# Shaping a Minibinder Around a Target Tryptophan

A tryptophan projects from a strand of the target, an inclusion body protein from Nitrosomonadaceae, and the second and third helices of a 78-residue minibinder gather around its ring. Nearby, the target offers further nonpolar side chains, accessible backbone groups and several charged residues.

Target sequence: MATSQINLPILGGVRDSTNPPGMAWVGARPYLLFDGTTDELITWSFRMPSDYASGLAVKWQYSMLSATTGVVRIGAQVMAASDGDNIDTDSYDTQNTPADVTVPATAGLMGEISLAFPTVDSLAAGDYISVQLRRENAVSPGTNATGDMEVWAIALTYTTT

Starting binder: SLSSEEIAEKFIAIAEKLEGSKLSKQDERTIRNLAKALKNASHGEQIEILQAVANWLGFSPEQMYEFIEAALKILESQ

The tryptophan is target Trp25, initially met by binder Ala37, Ile49 and Val53. The binder's own Trp56 lies against target Arg15, Pro21, Met23, Leu32 and Ile42. Each trial edits the best design so far, called the reference, and is compared with it. All structures here are predicted, and every verdict on binding is computed from them rather than measured.

## 1. Asp27→Thr and Ile49→Phe

Binder Asp27, on helix 2, forms a salt bridge with target Arg15, while Ile49, on helix 3, rests against target Trp25. Under these edits, predicted binding is far worse, and the starting design remains the reference.

The variant cannot be placed reliably on the target. Threonine gives up the charge that pairs with arginine, and phenylalanine may crowd the tryptophan, but either edit could be responsible.

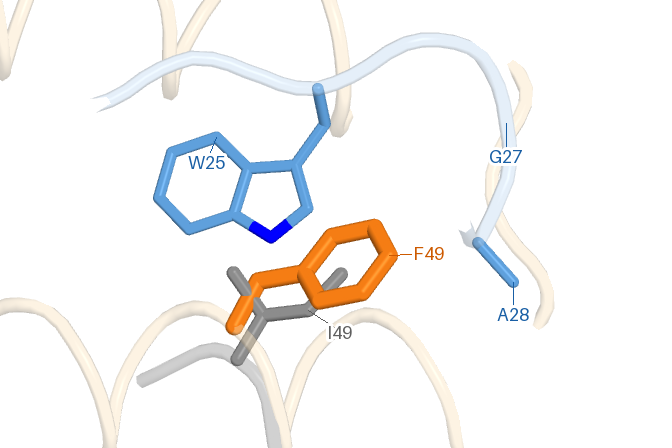
Binder Ile49→Phe near target Trp25, Gly27 and Ala28, with the old side chain gray, the new one orange and target residues blue. The close-ups each come from a single predicted structure, whose polar contacts are dashed; only those that persist from model to model count as bonds in the text.

## 2. Val53→Phe

Binder Val53, on helix 3, touches target Trp25. The binder with Val53→Phe is predicted to be a stronger hit and becomes the reference.

Phe53 keeps that contact, probably offering the indole a broader surface than valine does. Elsewhere, binder Leu34 now meets Trp25 and Ile49 reaches target Ala28, although binder Gln26 loses its hydrogen bond to the backbone of target Leu33 and its packing against target Glu40.

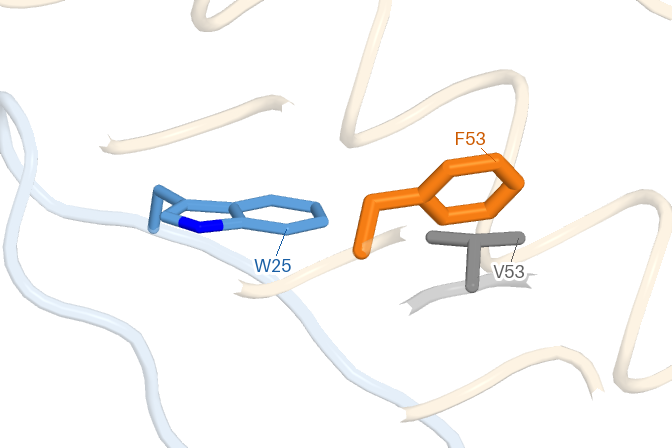
Binder Val53→Phe beside target Trp25.

## 3. Glu45→Asp and Phe53→Trp

On helix 3, binder Glu45 lies against target Ala28 and Phe53 against target Trp25. Carrying both edits, the modelled complex appears far less stable than the reference, and neither is kept.

No dependable binding arrangement emerges. Tryptophan may be too large for a space that suits phenylalanine, though this trial alone cannot separate that effect from the shortening of residue 45.

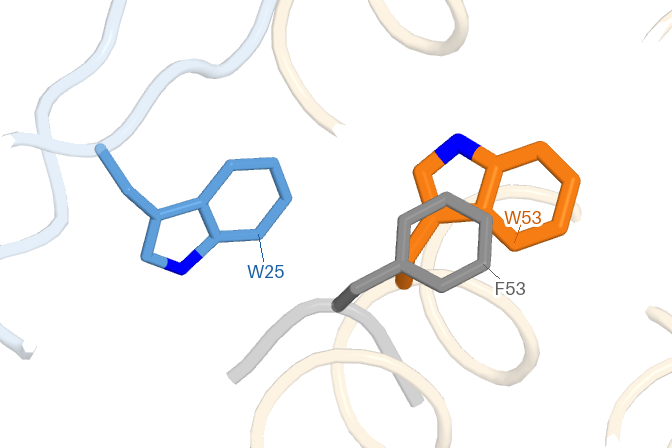
Binder Phe53→Trp beside target Trp25.

## 4. Arg29→Ser and Leu34→Ile

On helix 2, binder Arg29 forms a salt bridge with target Asp148, and Leu34 touches target Trp25. From what the model says, this pair likely diminishes binding greatly, so the reference stands.

The binder's position becomes uncertain. Serine cannot replace the salt bridge, and isoleucine branches closer to the backbone than leucine, which may spoil the fit against the ring. Their separate effects are unknown.

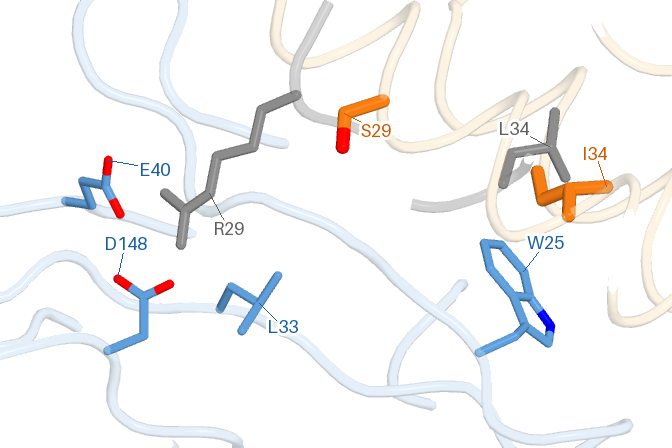
Binder Arg29→Ser and Leu34→Ile with target Trp25, Leu33, Glu40 and Asp148.

## 5. Gly58→Arg

Binder Gly58 sits in a loop and makes no consistent contact with the target. Introduced into this binder, Gly58→Arg is predicted to be roughly neutral for binding and is not retained.

The arginine only grazes target Arg15, Asp16 and Ser17. A flexible side chain at the rim probably gains little without a settled partner.

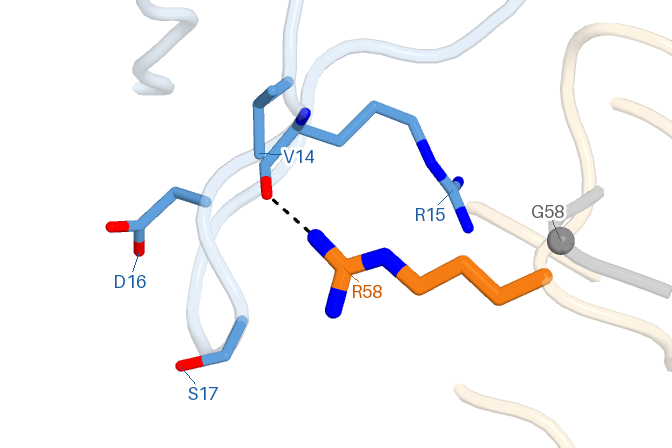
Binder Gly58→Arg near target Val14, Arg15, Asp16 and Ser17.

## 6. Glu45→Val

Binder Glu45 contacts target Ala28, a loop residue. Under Glu45→Val, computed binding is worse, and glutamate stays.

Valine still touches Ala28, but binder Ile49 no longer does, while binder Gln26 gains a hydrogen bond to the backbone of target Pro20. Although valine seems a natural partner for alanine, it is less suited to a helix than glutamate and may disturb the local packing.

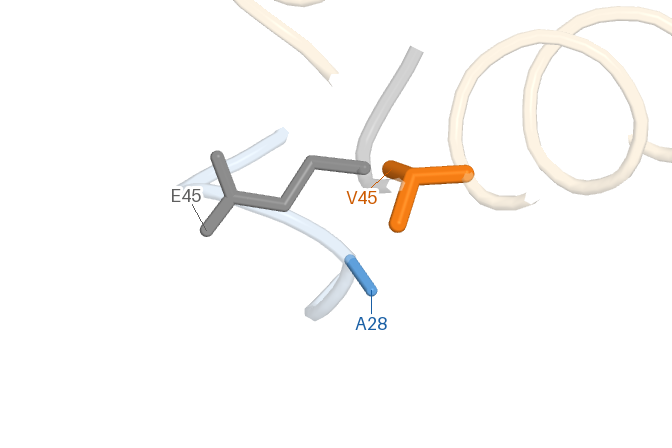
Binder Glu45→Val beside target Ala28.

## 7. Gln26→Lys and Gln51→Glu

Binder Gln26, on helix 2, hydrogen-bonds to target Glu40, whereas Gln51, on helix 3, has no lasting target contact. The binder with both edits is a stronger predicted hit and becomes the reference.

Lys26 forms a salt bridge with Glu40 and lies along target Pro21 and Gly22, while Glu51 stays out of contact. Lysine's charged tip and nonpolar stem offer a plausible explanation, but neither edit is tested alone, so the gain belongs to the pair.

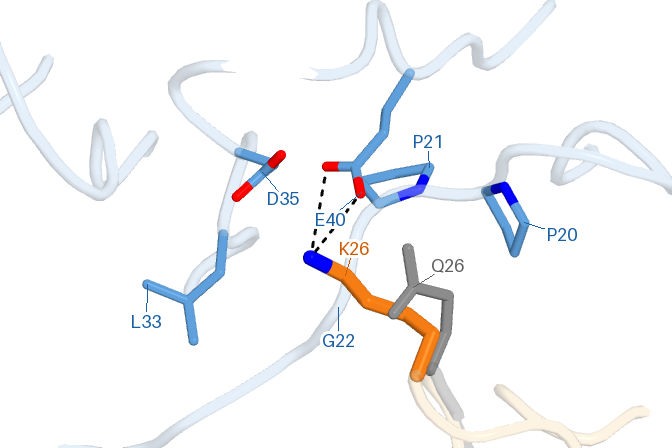
Binder Gln26→Lys among target Pro20, Pro21, Gly22, Leu33, Asp35 and Glu40.

## 8. Leu34→Phe

Binder Leu34 leans against target Trp25 from helix 2. Carrying Leu34→Phe, the predicted complex appears far less stable than the reference, and leucine is retained.

The model finds no trustworthy placement for this variant. The likely difficulty is shape, since a rigid ring may not fit the space beside Trp25 that leucine occupies.

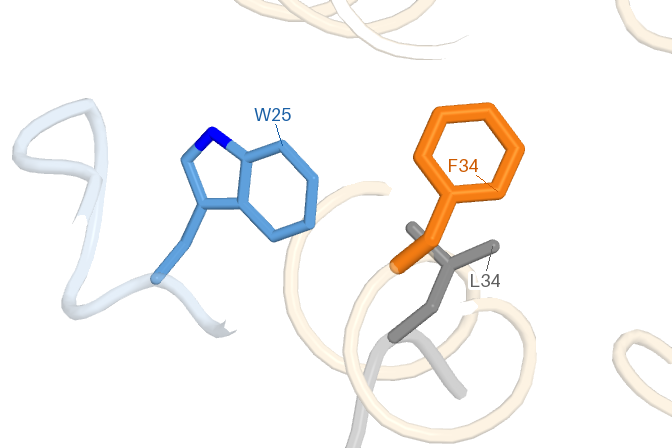
Binder Leu34→Phe beside target Trp25.

## 9. Glu45→Asp

Binder Glu45, which touches target Ala28, is now shortened with no accompanying edit. From what the model says, Glu45→Asp likely has little effect on binding, and the reference is unchanged.

Aspartate preserves both the charge and the Ala28 contact. It is also a modest helix former, so valine's cost in trial 6 may owe more to lost charge or branching. Its tolerance here also points to Phe53→Trp as the main problem in trial 3.

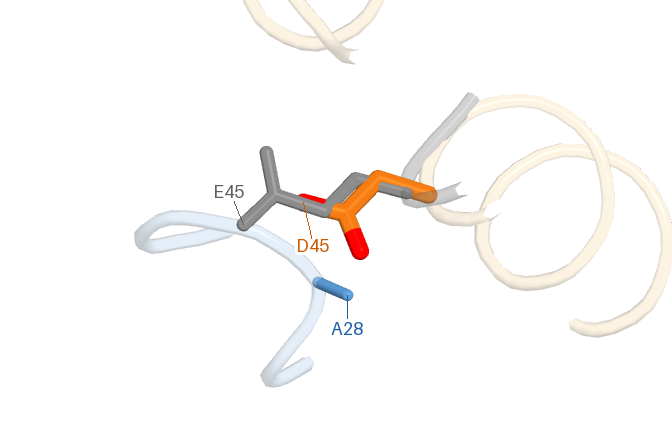
Binder Glu45→Asp beside target Ala28.

## 10. Asn55→Glu

Binder Asn55, on helix 3, hydrogen-bonds to the backbone of target Leu11. Introduced alone, Asn55→Glu is an essentially neutral change for predicted binding, and the reference keeps asparagine.

Glutamate loses the hydrogen bond and merely brushes Leu11. This suggests that the bond contributes little, perhaps because water can satisfy the same groups.

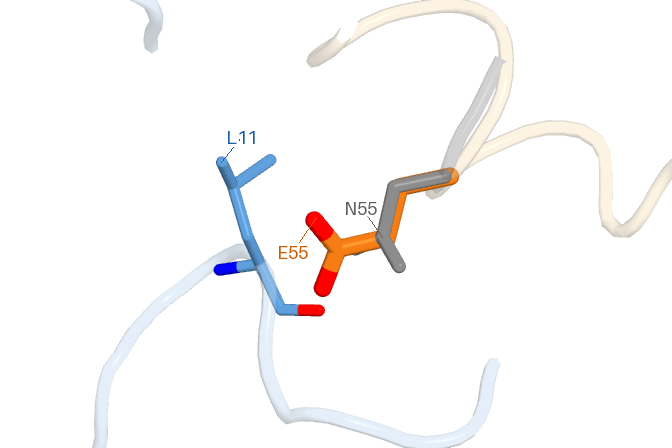
Binder Asn55→Glu beside target Leu11.

## 11. Leu57→Met

Binder Leu57, at the end of helix 3, makes only glancing contact with target Arg15. Under Leu57→Met, modelled binding is better, and the edit joins the reference.

Methionine touches Arg15 just as lightly, so the contacts do not explain the improvement.

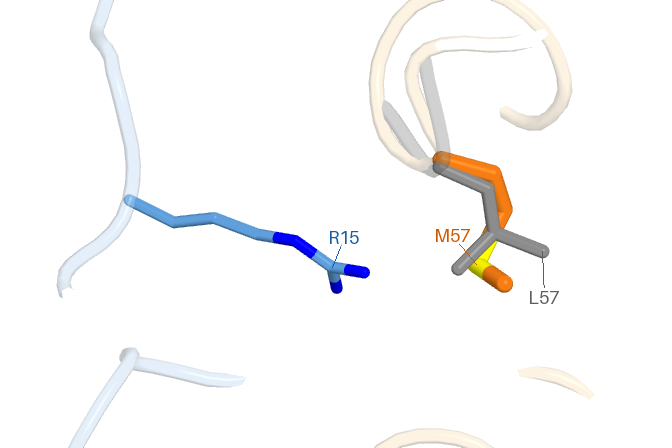
Binder Leu57→Met near target Arg15.

## 12. Ile74→Val

Binder Ile74 lies on helix 4, away from the target. The binder with Ile74→Val is predicted to be a hit comparable to the reference, which stays in place.

Valine likewise makes no steady target contact. Removing a little bulk this far from the interface probably leaves the binding helices undisturbed.

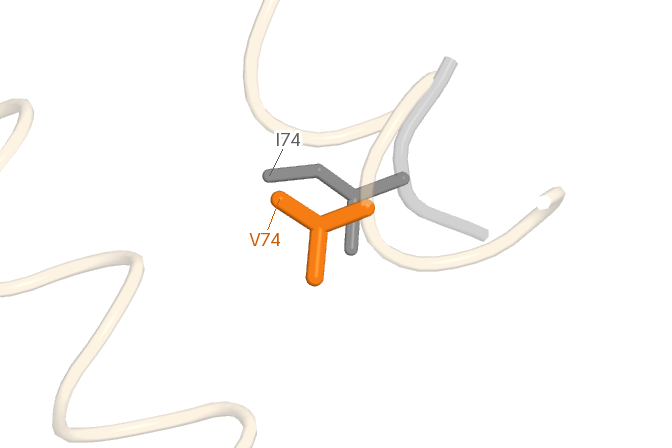
Binder Ile74→Val, with no target residue close enough to be drawn.

## 13. Thr30→Met

Binder Thr30, on helix 2, rests against target Met23 and hydrogen-bonds to its backbone. Carrying Thr30→Met, the computed complex appears far less stable than the reference, and the edit is dropped.

Methionine still contacts Met23 but lacks threonine's hydroxyl and loses the bond. Binder Asn33 and Asn55 also lose their bonds to the backbones of target Met23 and Leu11, respectively, and binder Ile49 parts from target Ala28. A new backbone hydrogen bond from binder Met57 to target Arg15 does not compensate. Threonine probably holds helix 2 close to the strand in a way that a longer, nonpolar residue cannot.

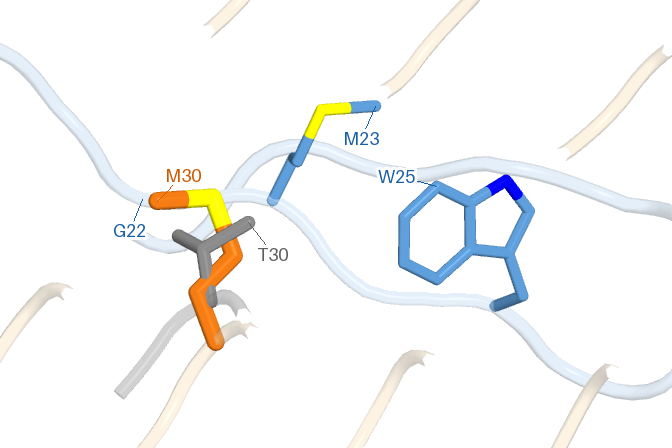
Binder Thr30→Met with target Gly22, Met23 and Trp25.

## 14. Leu34→Met

Binder Leu34 is part of the nonpolar surface around target Trp25. From what the model says, Leu34→Met likely leaves binding about the same, so leucine stays.

Methionine maintains the contact, and binder Ala52 now also meets Trp25. A flexible chain can presumably adapt to this space where the phenylalanine of trial 8 cannot.

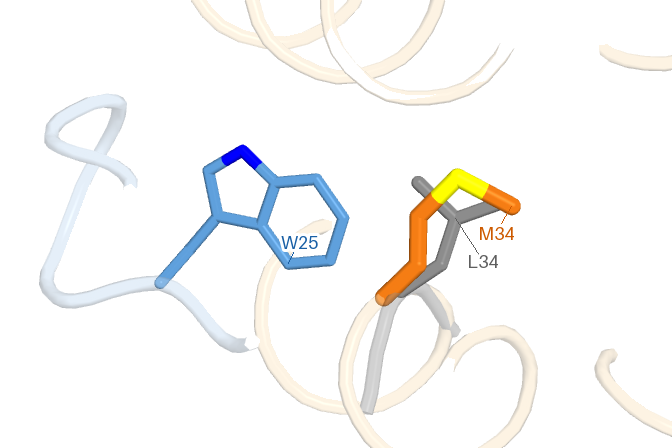
Binder Leu34→Met beside target Trp25.

## 15. Ala37→Trp

Binder Ala37, on helix 2, sets its methyl group against target Trp25. Introduced into this binder, Ala37→Trp is a large setback for predicted binding and is discarded.

The prediction no longer settles on a credible complex. Alanine probably allows a close approach that leaves no room for another indole.

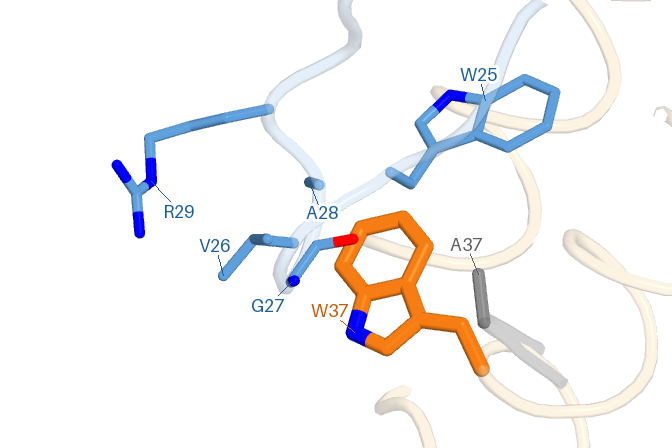
Binder Ala37→Trp, laid onto the earlier design's pose, with target Trp25, Val26, Gly27, Ala28 and Arg29.

## 16. Ala52→Ser and Asn55→Glu

On helix 3, binder Ala52 touches target Leu11, and Asn55 hydrogen-bonds to that residue's backbone. Under these edits, predicted binding is better, and both enter the reference.

Ser52 keeps the Leu11 contact and adds a hydrogen bond to target Trp25. Glu55 lies against Leu11 without the former bond, and binder Ile49 gains contact with target Gly27. Because Asn55→Glu alone is neutral in trial 10, the serine hydroxyl, plausibly pairing with the indole NH, is the likelier source of the gain. That trial uses an earlier reference, however, and the edits may cooperate.

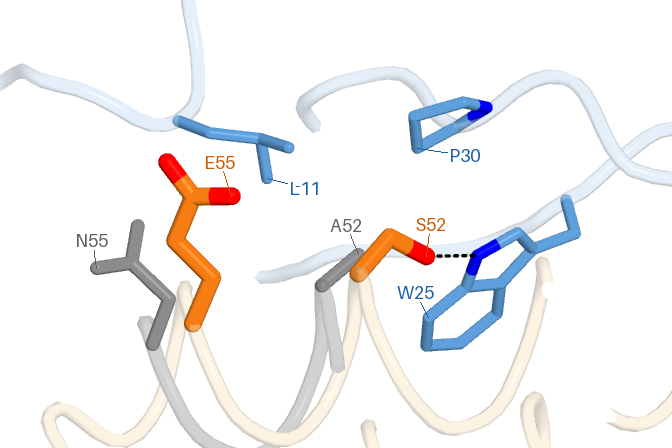
Binder Ala52→Ser and Asn55→Glu with target Leu11, Trp25 and Pro30.

## What the target wants from a binder

The best design overall comes from trial 16 and is predicted to bind far better than the start, with a confidently modelled interface. It carries Gln26→Lys, Gln51→Glu, Ala52→Ser, Val53→Phe, Asn55→Glu and Leu57→Met.

Final binder: SLSSEEIAEKFIAIAEKLEGSKLSKKDERTIRNLAKALKNASHGEQIEILESFAEWMGFSPEQMYEFIEAALKILESQ

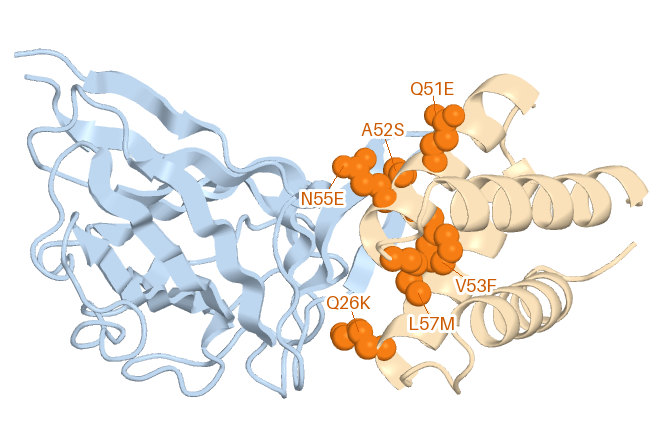
The whole final complex, with the target pale blue, the binder pale orange and side chains that differ from the start as orange spheres.

The predictions favor a closely fitted enclosure for target Trp25. On the binder, this means leucine or methionine at 34, a small residue at 37, isoleucine at 49 and phenylalanine at 53, with serine at 52 supplying a hydrogen bond. Binder Trp56 covers the neighboring patch around target Met23, Leu32 and Ile42, although no trial tests it.

Along helix 2, the favored designs use short polar side chains, Thr30 and Asn33, to bond with the backbone of target Met23. They also match charges, pairing binder Lys26, Asp27 and Arg29 with target Glu40, Arg15 and Asp148, respectively. Methionine is preferred at binder position 57 for unclear reasons, while the edits at 58 and 74 make little difference.

The predictions disfavor large rings at binder positions 34 and 37, methionine at 30, valine in place of an acidic residue at 45, and probably tryptophan at 53. Removing the charge at 27 or 29, or placing phenylalanine at 49 or isoleucine at 34, is also suspect, though each is seen only in a paired edit. Around this tryptophan, added bulk appears to help only where there is room for it.